Student: The target is UPF0225 protein F9K25_04390, from Pseudomonadota: MNAGSACPCDLGKAYAACCGPYLDHAQRPATAEALMRSRYSGYVLARKDYLLRTWHESTRPGALDLNDAGTVRWLGLKILRTEAGGPDDARGVVEFVARYKVGGKAHRLHETSRFVREGGQWFYLDGA

The starting binder is a nanobody: EVQLVESGGGLVQAGGSLRLSCVASGINIDYDYMAWYRQPPGNERDWVATILIPFKFYADSVKGRFTVSRDNAKNTLYLQMNSLEPEDTATYYCWDHKYKIWGQGTLVTVSS

Predicted complex (target, then binder):
């Protein structure tokens, strides 16, 4: 992803000023929402290692196959609500909708995701 | 009525292979977030594999041996299980995230 390109998680922001620091420069998101947005960008850009290292170890998959990532056209991300998840919180919840197109058809993924902060770092736990 | 029906289970020797099917009716599973779980005898239900859009996720215990896939034309989710081990003995269930429904299960028994 070029530094001047729009960020996948928010088309109104430059990638380098949004998710780029997290994906490309090992900076840590300060909030559950920032982590969630960066993981969405990680899926869009097929950043397997980023997704795995930001996944809590208790729920992390043993293998993740992103080989077919190019078959998906991501249309956008909308955050519906957050619960806790601030810089000093231990837990956070982010509810979102991601829209995408596959095979010419539009789809929605609606998930309420849980996050935990351990050792000063936010991790994705699971979603519903 | 919305249903998921698993099939393809049975008795197989260690080292063998099976392919499980999960046929959906009453819904279209086209690119749904779906998963396979298994419940070994006397144990809780464990996650096995997930298909999310085109992405695939596997538990440590099955990585490299199991493959999840989907045939949208047949409205069917598959689990290809290779190099089966006695520890894979369980009732296997499919699950659809969107509708929050489980199938009835199909028993896989792997003999040594």
């Amino acid at each position: 992803m070029n530094a001047g390109s729009a960020c996948p998680c928010d088309l109104g922001k430059a990638y380098a000023a949004c998710c780029g620091p997290y994906l490309d420069h090992a900076q840590r998101p300060a909030t559950a929402e920032a982590l969630m947005r960066s993981r969405y960008s990680g899926y869009v850009l097929a950043r397997k290692d980023y997704l795995l290292r930001t996944w809590h170890e208790s729920t992390r998959p043993g293998a993740l196959d992103l080989n077919d990532a190019g078959t998906v056209r991501w249309l956008g991300l909308k955050i519906l609500r957050t619960e806790a998840g601030g810089p000093d919180d231990a837990r956070g919840v982010v509810e979102f909708v991601a829209r995408y197109k596959v095979g010419g058809k539009a789809h929605r993924l609606h998930e309420t995701s849980r996050f935990v902060r351990e050792g000063g770092q936010w991790f994705y736990l699971d979603g519903a | 009525e919305v249903q998921l029906v698993e099939s393809g289970g049975g008795l197989v020797q260690a080292g063998g292979s099976l392919r499980l099917s999960c046929v959906a009716s009453g819904i279209n599973i086209d690119y749904d977030y779906m998963a396979w779980y298994r419940q070994p005898p006397g144990n809780e239900r464990d996650w096995v594999a997930t298909i999310l859009i085109p992405f695939k996720f596997y538990a440590d215990s099955v990585k490299g041996r199991f493959t999840v896939s989907r045939d949208n034309a047949k409205n069917t989710l598959y689990l290809q299980m290779n190099s089966l081990e006695p520890e894979d003995t369980a009732t296997y269930y499919c699950w659809d995230h969107k509708y929050k429904i489980w199938g009835q299960g199909t028993l896989v028994t792997v003999s040594s």

Where do they meet?

Tutor: Numbering each chain sequentially, the binder's CDR2 pairs its backbone with target G62, A63 and D65, and lays side chains against a largely hydrophobic surface including target Y43, W55, L66 and W74. CDR1 lies by target V102 and H107. All structures and binding effects here come from computation, not measurement. Each design is compared with the reference, the best so far.

Student: Binder D30, in CDR1, forms a salt bridge with target K105 and touches H107. If we make D30Y, do we lose affinity?

Tutor: Yes, predicted affinity falls. Tyrosine touches both residues, but apparently that cannot replace the charge pairing.

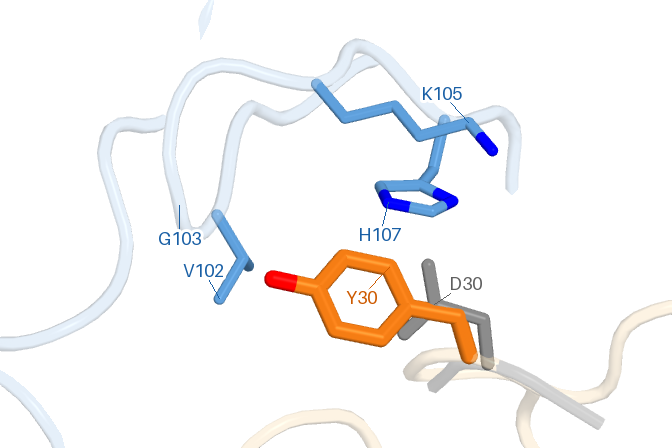
D30Y beside target K105 and H107, with the old side chain gray, the new orange and target residues blue. In every panel, a dashed line is a polar contact in that particular model; only those that persist from model to model count as bonds in the text.

Student: Binder Y31 rests on target V102 and H107, and binder F55, in CDR2, on target Y43, L66, A69 and W74. May I ask whether Y31L/F55S is bad news for binding?

Tutor: Yes, very bad news in the prediction. No reliable pose emerges. Losing aromatic packing is a plausible cause, but this design cannot separate the replacements.

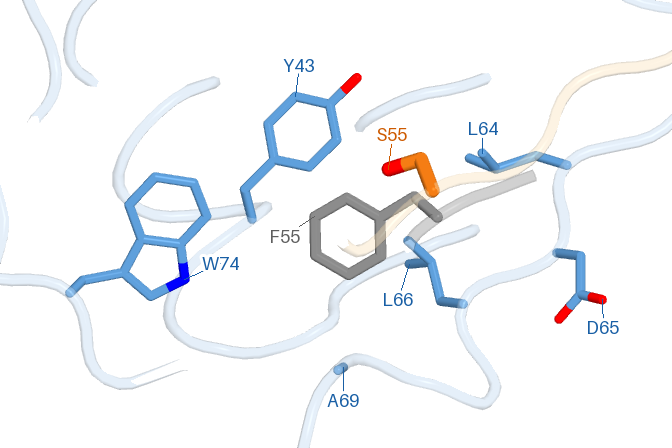
F55S near target Y43, L66, A69 and W74.

Student: Give a verdict on Y31M, at that contact with target V102 and H107: tighter, looser, or the same?

Tutor: About the same, as modelled, so the reference stays. Methionine keeps both contacts, suggesting the ring is dispensable, and its backbone hydrogen-bonds to target Y100.

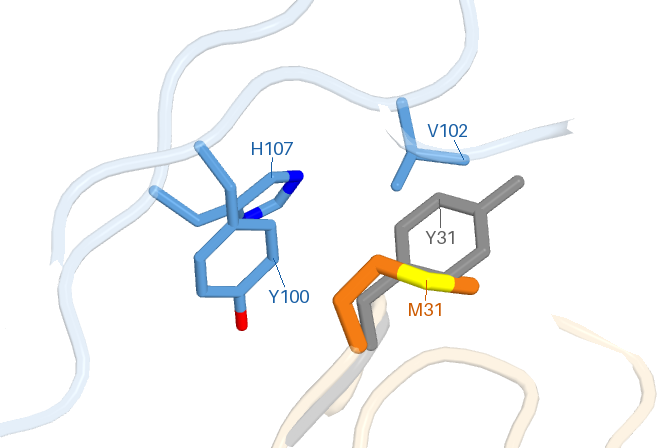
Y31M near target Y100, V102 and H107.

Student: Binder Y58, in CDR2, pairs its backbone with target G62 and A63 and leans on A63. Changing Y31 too, what does Y31H/Y58K do to affinity?

Tutor: It reduces predicted affinity. H31 makes the contacts methionine did, and binder K63 gains a hydrogen bond to target G62. K58 keeps the backbone pairing but loses the packing, a possible cause, though neither replacement is isolated.

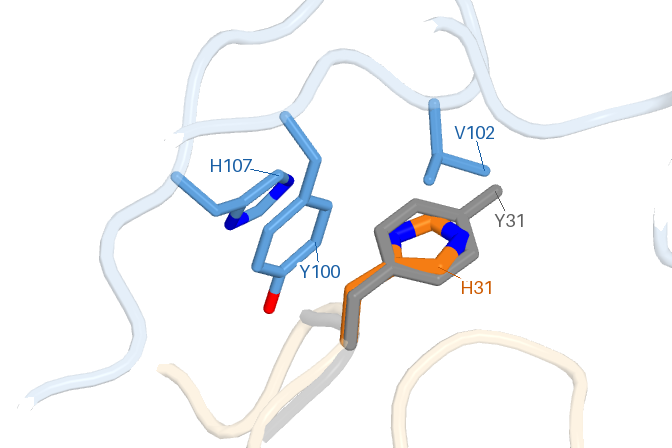
Y31H near target Y100, V102 and H107.

Student: Binder I53, in CDR2, sits against target V72, W74 and Y100. Is I53L tolerated without loss of affinity?

Tutor: No, computed affinity is lost. Leucine touches target W74 and Y100 but not V72. It is similarly hydrophobic, so shape probably matters.

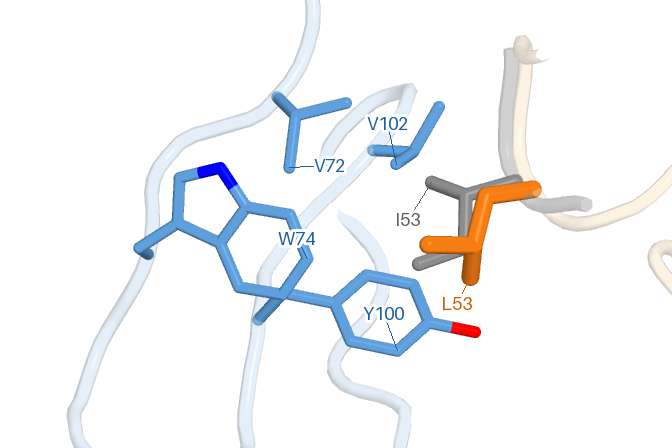
I53L near target V72, W74 and Y100.

Student: Binder K56 pairs its backbone with target D65, next to F55 on its hydrophobic patch. If we make F55V/K56N, do we lose affinity?

Tutor: Yes, predicted affinity falls sharply, and no pose is trustworthy. Valine may be too small for the patch, though K56N could contribute.

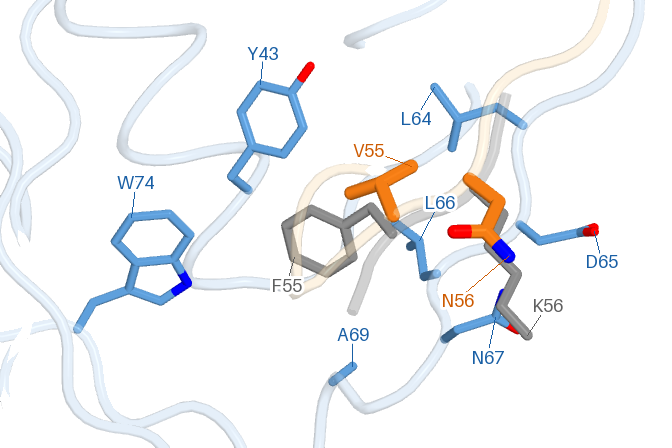
F55V/K56N near target Y43, D65, L66 and W74.

Student: Is F55L alone, replacing the ring against target Y43, L66, A69 and W74, bad news for binding?

Tutor: Yes, modelled binding is far weaker. Leucine retains target Y43 and L66 but misses A69 and W74, suggesting that spanning this patch takes a ring.

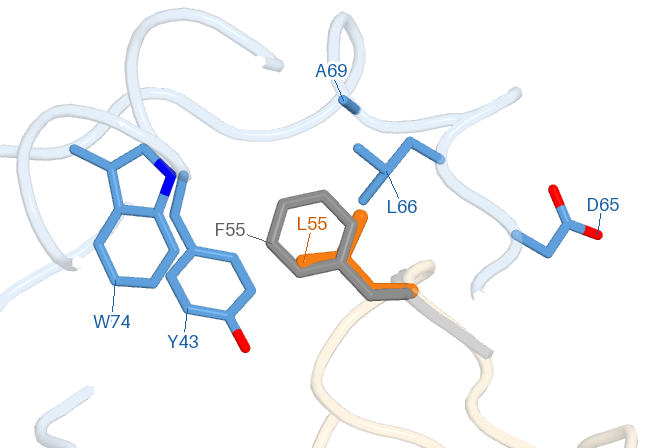
F55L near target Y43, L66, A69 and W74.

Student: Back to the isoleucine on target V72, W74 and Y100. Your verdict on I53T: tighter, looser, or the same?

Tutor: Much looser, by prediction. Threonine trades those contacts for target V102, while binder P54 picks up target A69. It branches like isoleucine, but is probably too small and polar here.

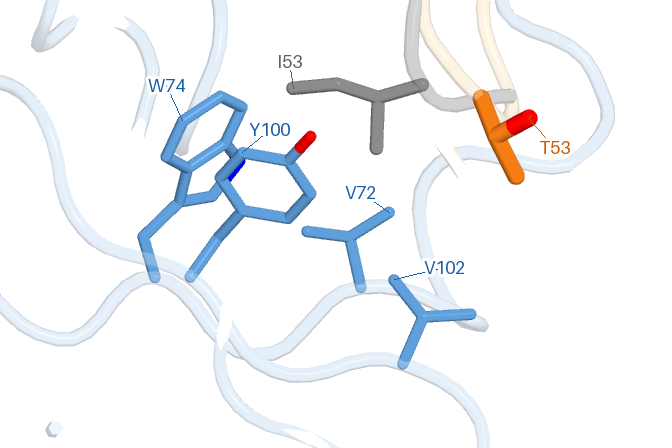
I53T near target V72, W74, Y100 and V102.

Student: Binder F55 spans target Y43, L66, A69 and W74, while binder Y99, in CDR3, has no stable contact. Excuse the basic question, but what does F55Y/Y99H do to affinity?

Tutor: It raises predicted affinity, and both replacements enter the reference. Y55 keeps the packing and adds hydrogen bonds to target W74 and the backbone of Y43. H99 still has no lasting contact, so the new hydroxyl is the likelier explanation, although it is not tested alone.

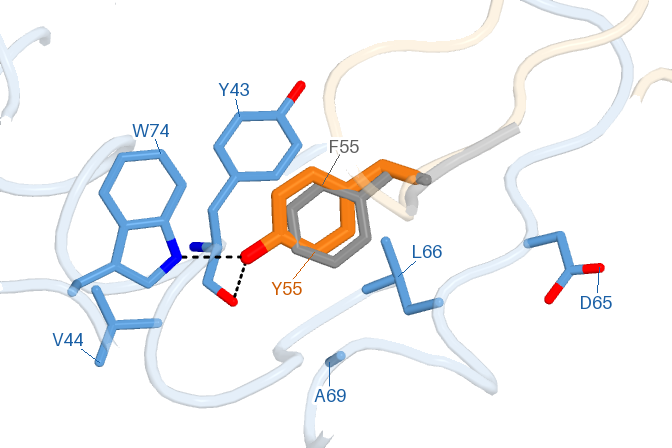
F55Y near target Y43, L66, A69 and W74.

Student: Binder F57, in CDR2, nestles among target Y43, W55, P61 and L64. Is F57Y tolerated?

Tutor: No, computed affinity drops, even though tyrosine keeps those contacts and hydrogen-bonds to target Y43. Perhaps stripping water from the hydroxyl costs more than the bond repays.

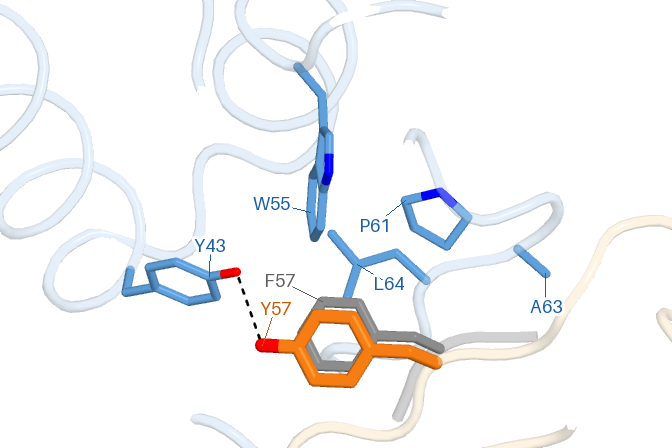
F57Y near target Y43, W55, P61 and L64.

Student: Binder K100, in CDR3, only grazes target A128. If we make K100R, do we lose affinity?

Tutor: Yes, expected affinity falls. Arginine keeps the charge and the faint contact, so the contacts do not explain this.

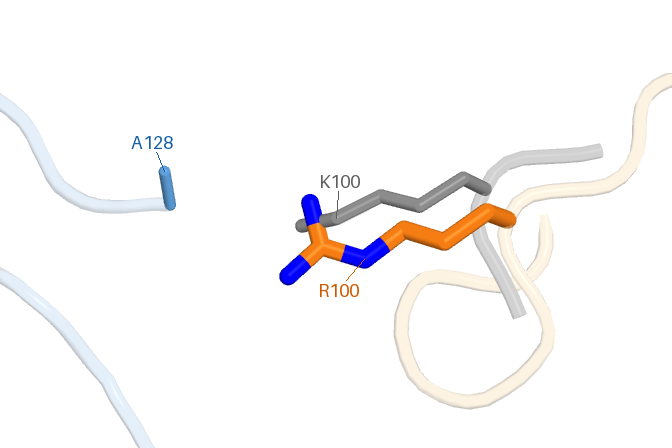
K100R near target A128.

Student: And is K100H, at that same glancing contact, bad news?

Tutor: Yes, predicted binding weakens. Histidine has no consistent target contact. Lysine beats both alternatives, for reasons that remain unclear.

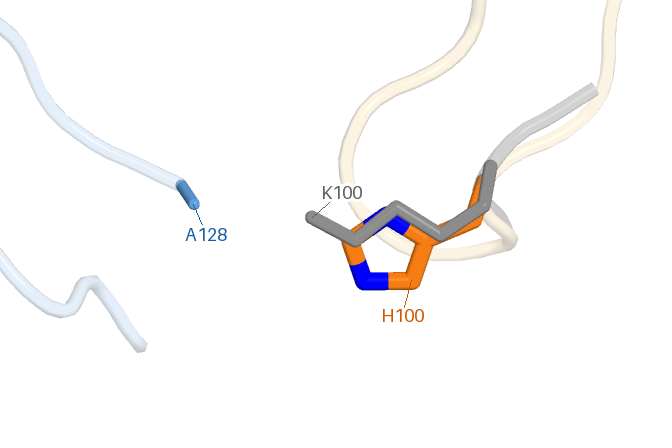
K100H near target A128.

Student: In the reference, binder L52, in CDR2, just brushes target L109. Is L52H tighter, looser, or the same?

Tutor: Tighter, as modelled, and it joins the reference. Histidine settles against target L109, so closer packing may be the reason.

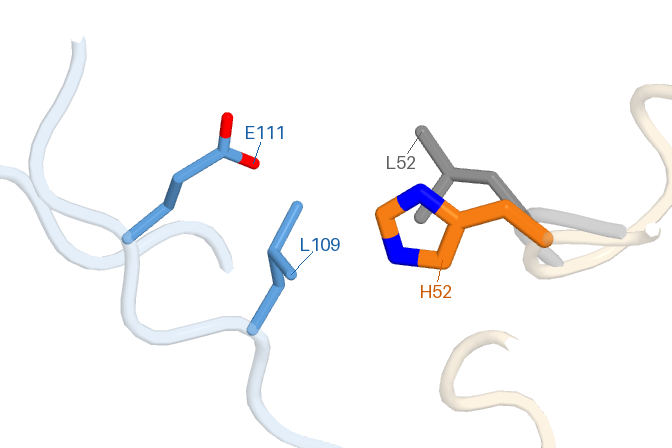
L52H near target L109 and E111.

Student: Binder Y31 still rests on target V102 and H107. What does Y31L alone do to affinity?

Tutor: It leaves predicted affinity about the same, and Y31 stays. Leucine makes no steady contact, so this packing seems to matter little. That points to F55S in the earlier Y31L/F55S loss, although the reference has since changed.

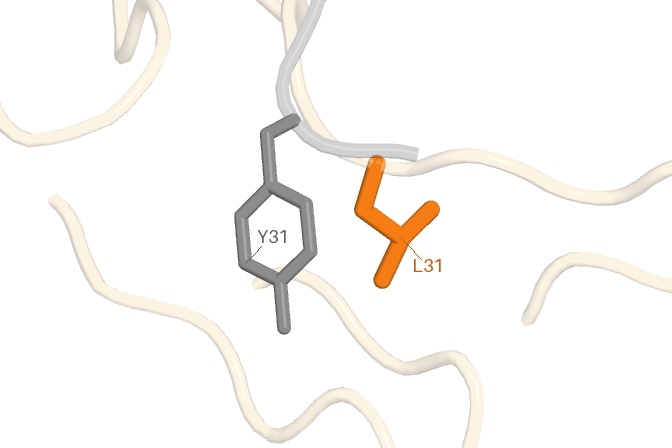
Y31L, with the old binder laid onto the new pose and no target residue close enough to draw.

Student: Binder P54, in CDR2, lies against target D68 and V72. Is P54F tolerated without loss of affinity?

Tutor: No, the computed loss is large. Phenylalanine keeps those contacts and adds target T71 and V102, but its bulk may disturb how the loop sits.

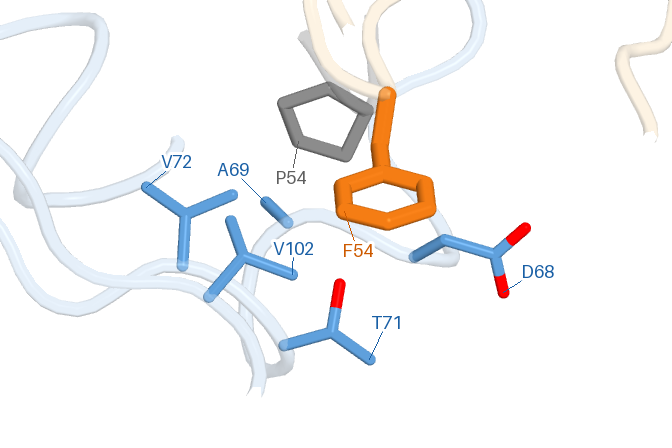
P54F near target D68, T71, V72 and V102.

Student: If we instead make P54V, at that contact with target D68 and V72, do we lose affinity?

Tutor: No, we gain predicted affinity, and V54 enters the reference. Its partners are unchanged, so contacts alone give no reason. Compact valine may fit better, or free the backbone from proline's constraint without adding much bulk.

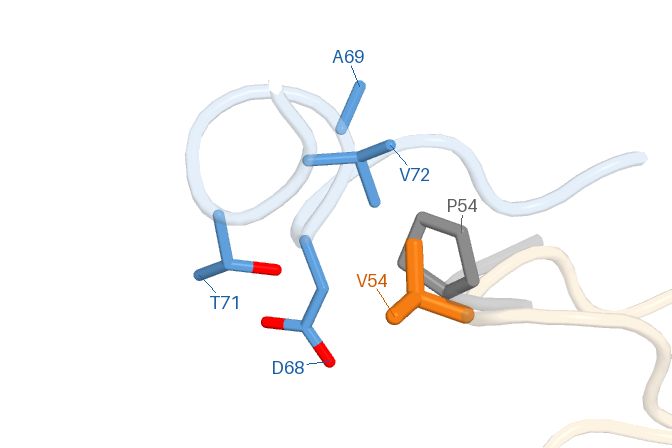
P54V near target D68 and V72.

Student: Binder I53 now touches target W74 and Y100. Is I53L bad news in this reference?

Tutor: Yes, predicted binding is far weaker. Yet leucine keeps both contacts and adds target V72, while binder H52 regains packing on target L109. Losing V72 therefore cannot explain both leucine results; isoleucine's particular shape probably suits the loop better.

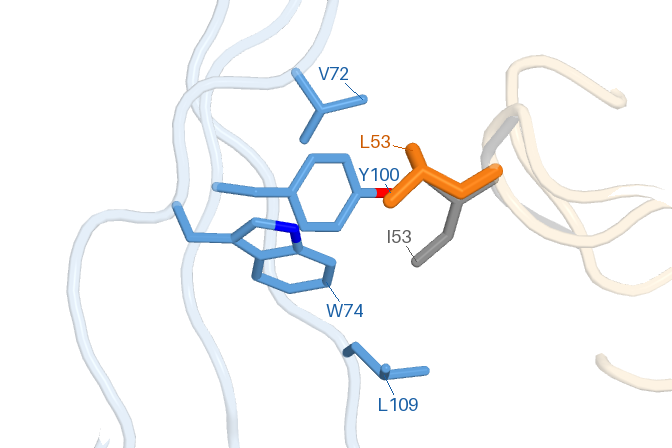
I53L near target V72, W74, Y100 and L109.

Student: Which design is best overall?

Tutor: The one carrying L52H/P54V/F55Y/Y99H, predicted to bind far better than the start, with a confidently modelled interface: EVQLVESGGGLVQAGGSLRLSCVASGINIDYDYMAWYRQPPGNERDWVATIHIVYKFYADSVKGRFTVSRDNAKNTLYLQMNSLEPEDTATYYCWDHKHKIWGQGTLVTVSS

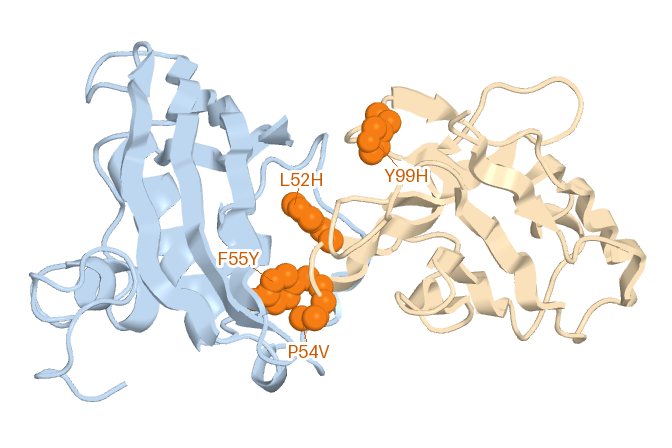
The final complex, with the target pale blue, the binder pale orange and side chains that differ from the start as orange spheres.

Student: What does this target want from a binder?

Tutor: The predictions favor an interface carried by CDR2, with the backbone of binder K56 and Y58 paired to target D65, G62 and A63. On the binder, they favor isoleucine at 53 against target W74 and Y100, compact valine at 54, an aromatic ring at 55, probably best as tyrosine bonding to target W74, and phenylalanine at 57 against target W55, P61 and L64. They also prefer binder H52, D30 and K100, though none has a firm contact in the final model, while position 31 accepts methionine or leucine.

They disfavor leucine or threonine at 53, a bulky ring at 54, a smaller side chain at 55 and a hydroxyl at 57. On this surface, fit appears to matter more than added contacts.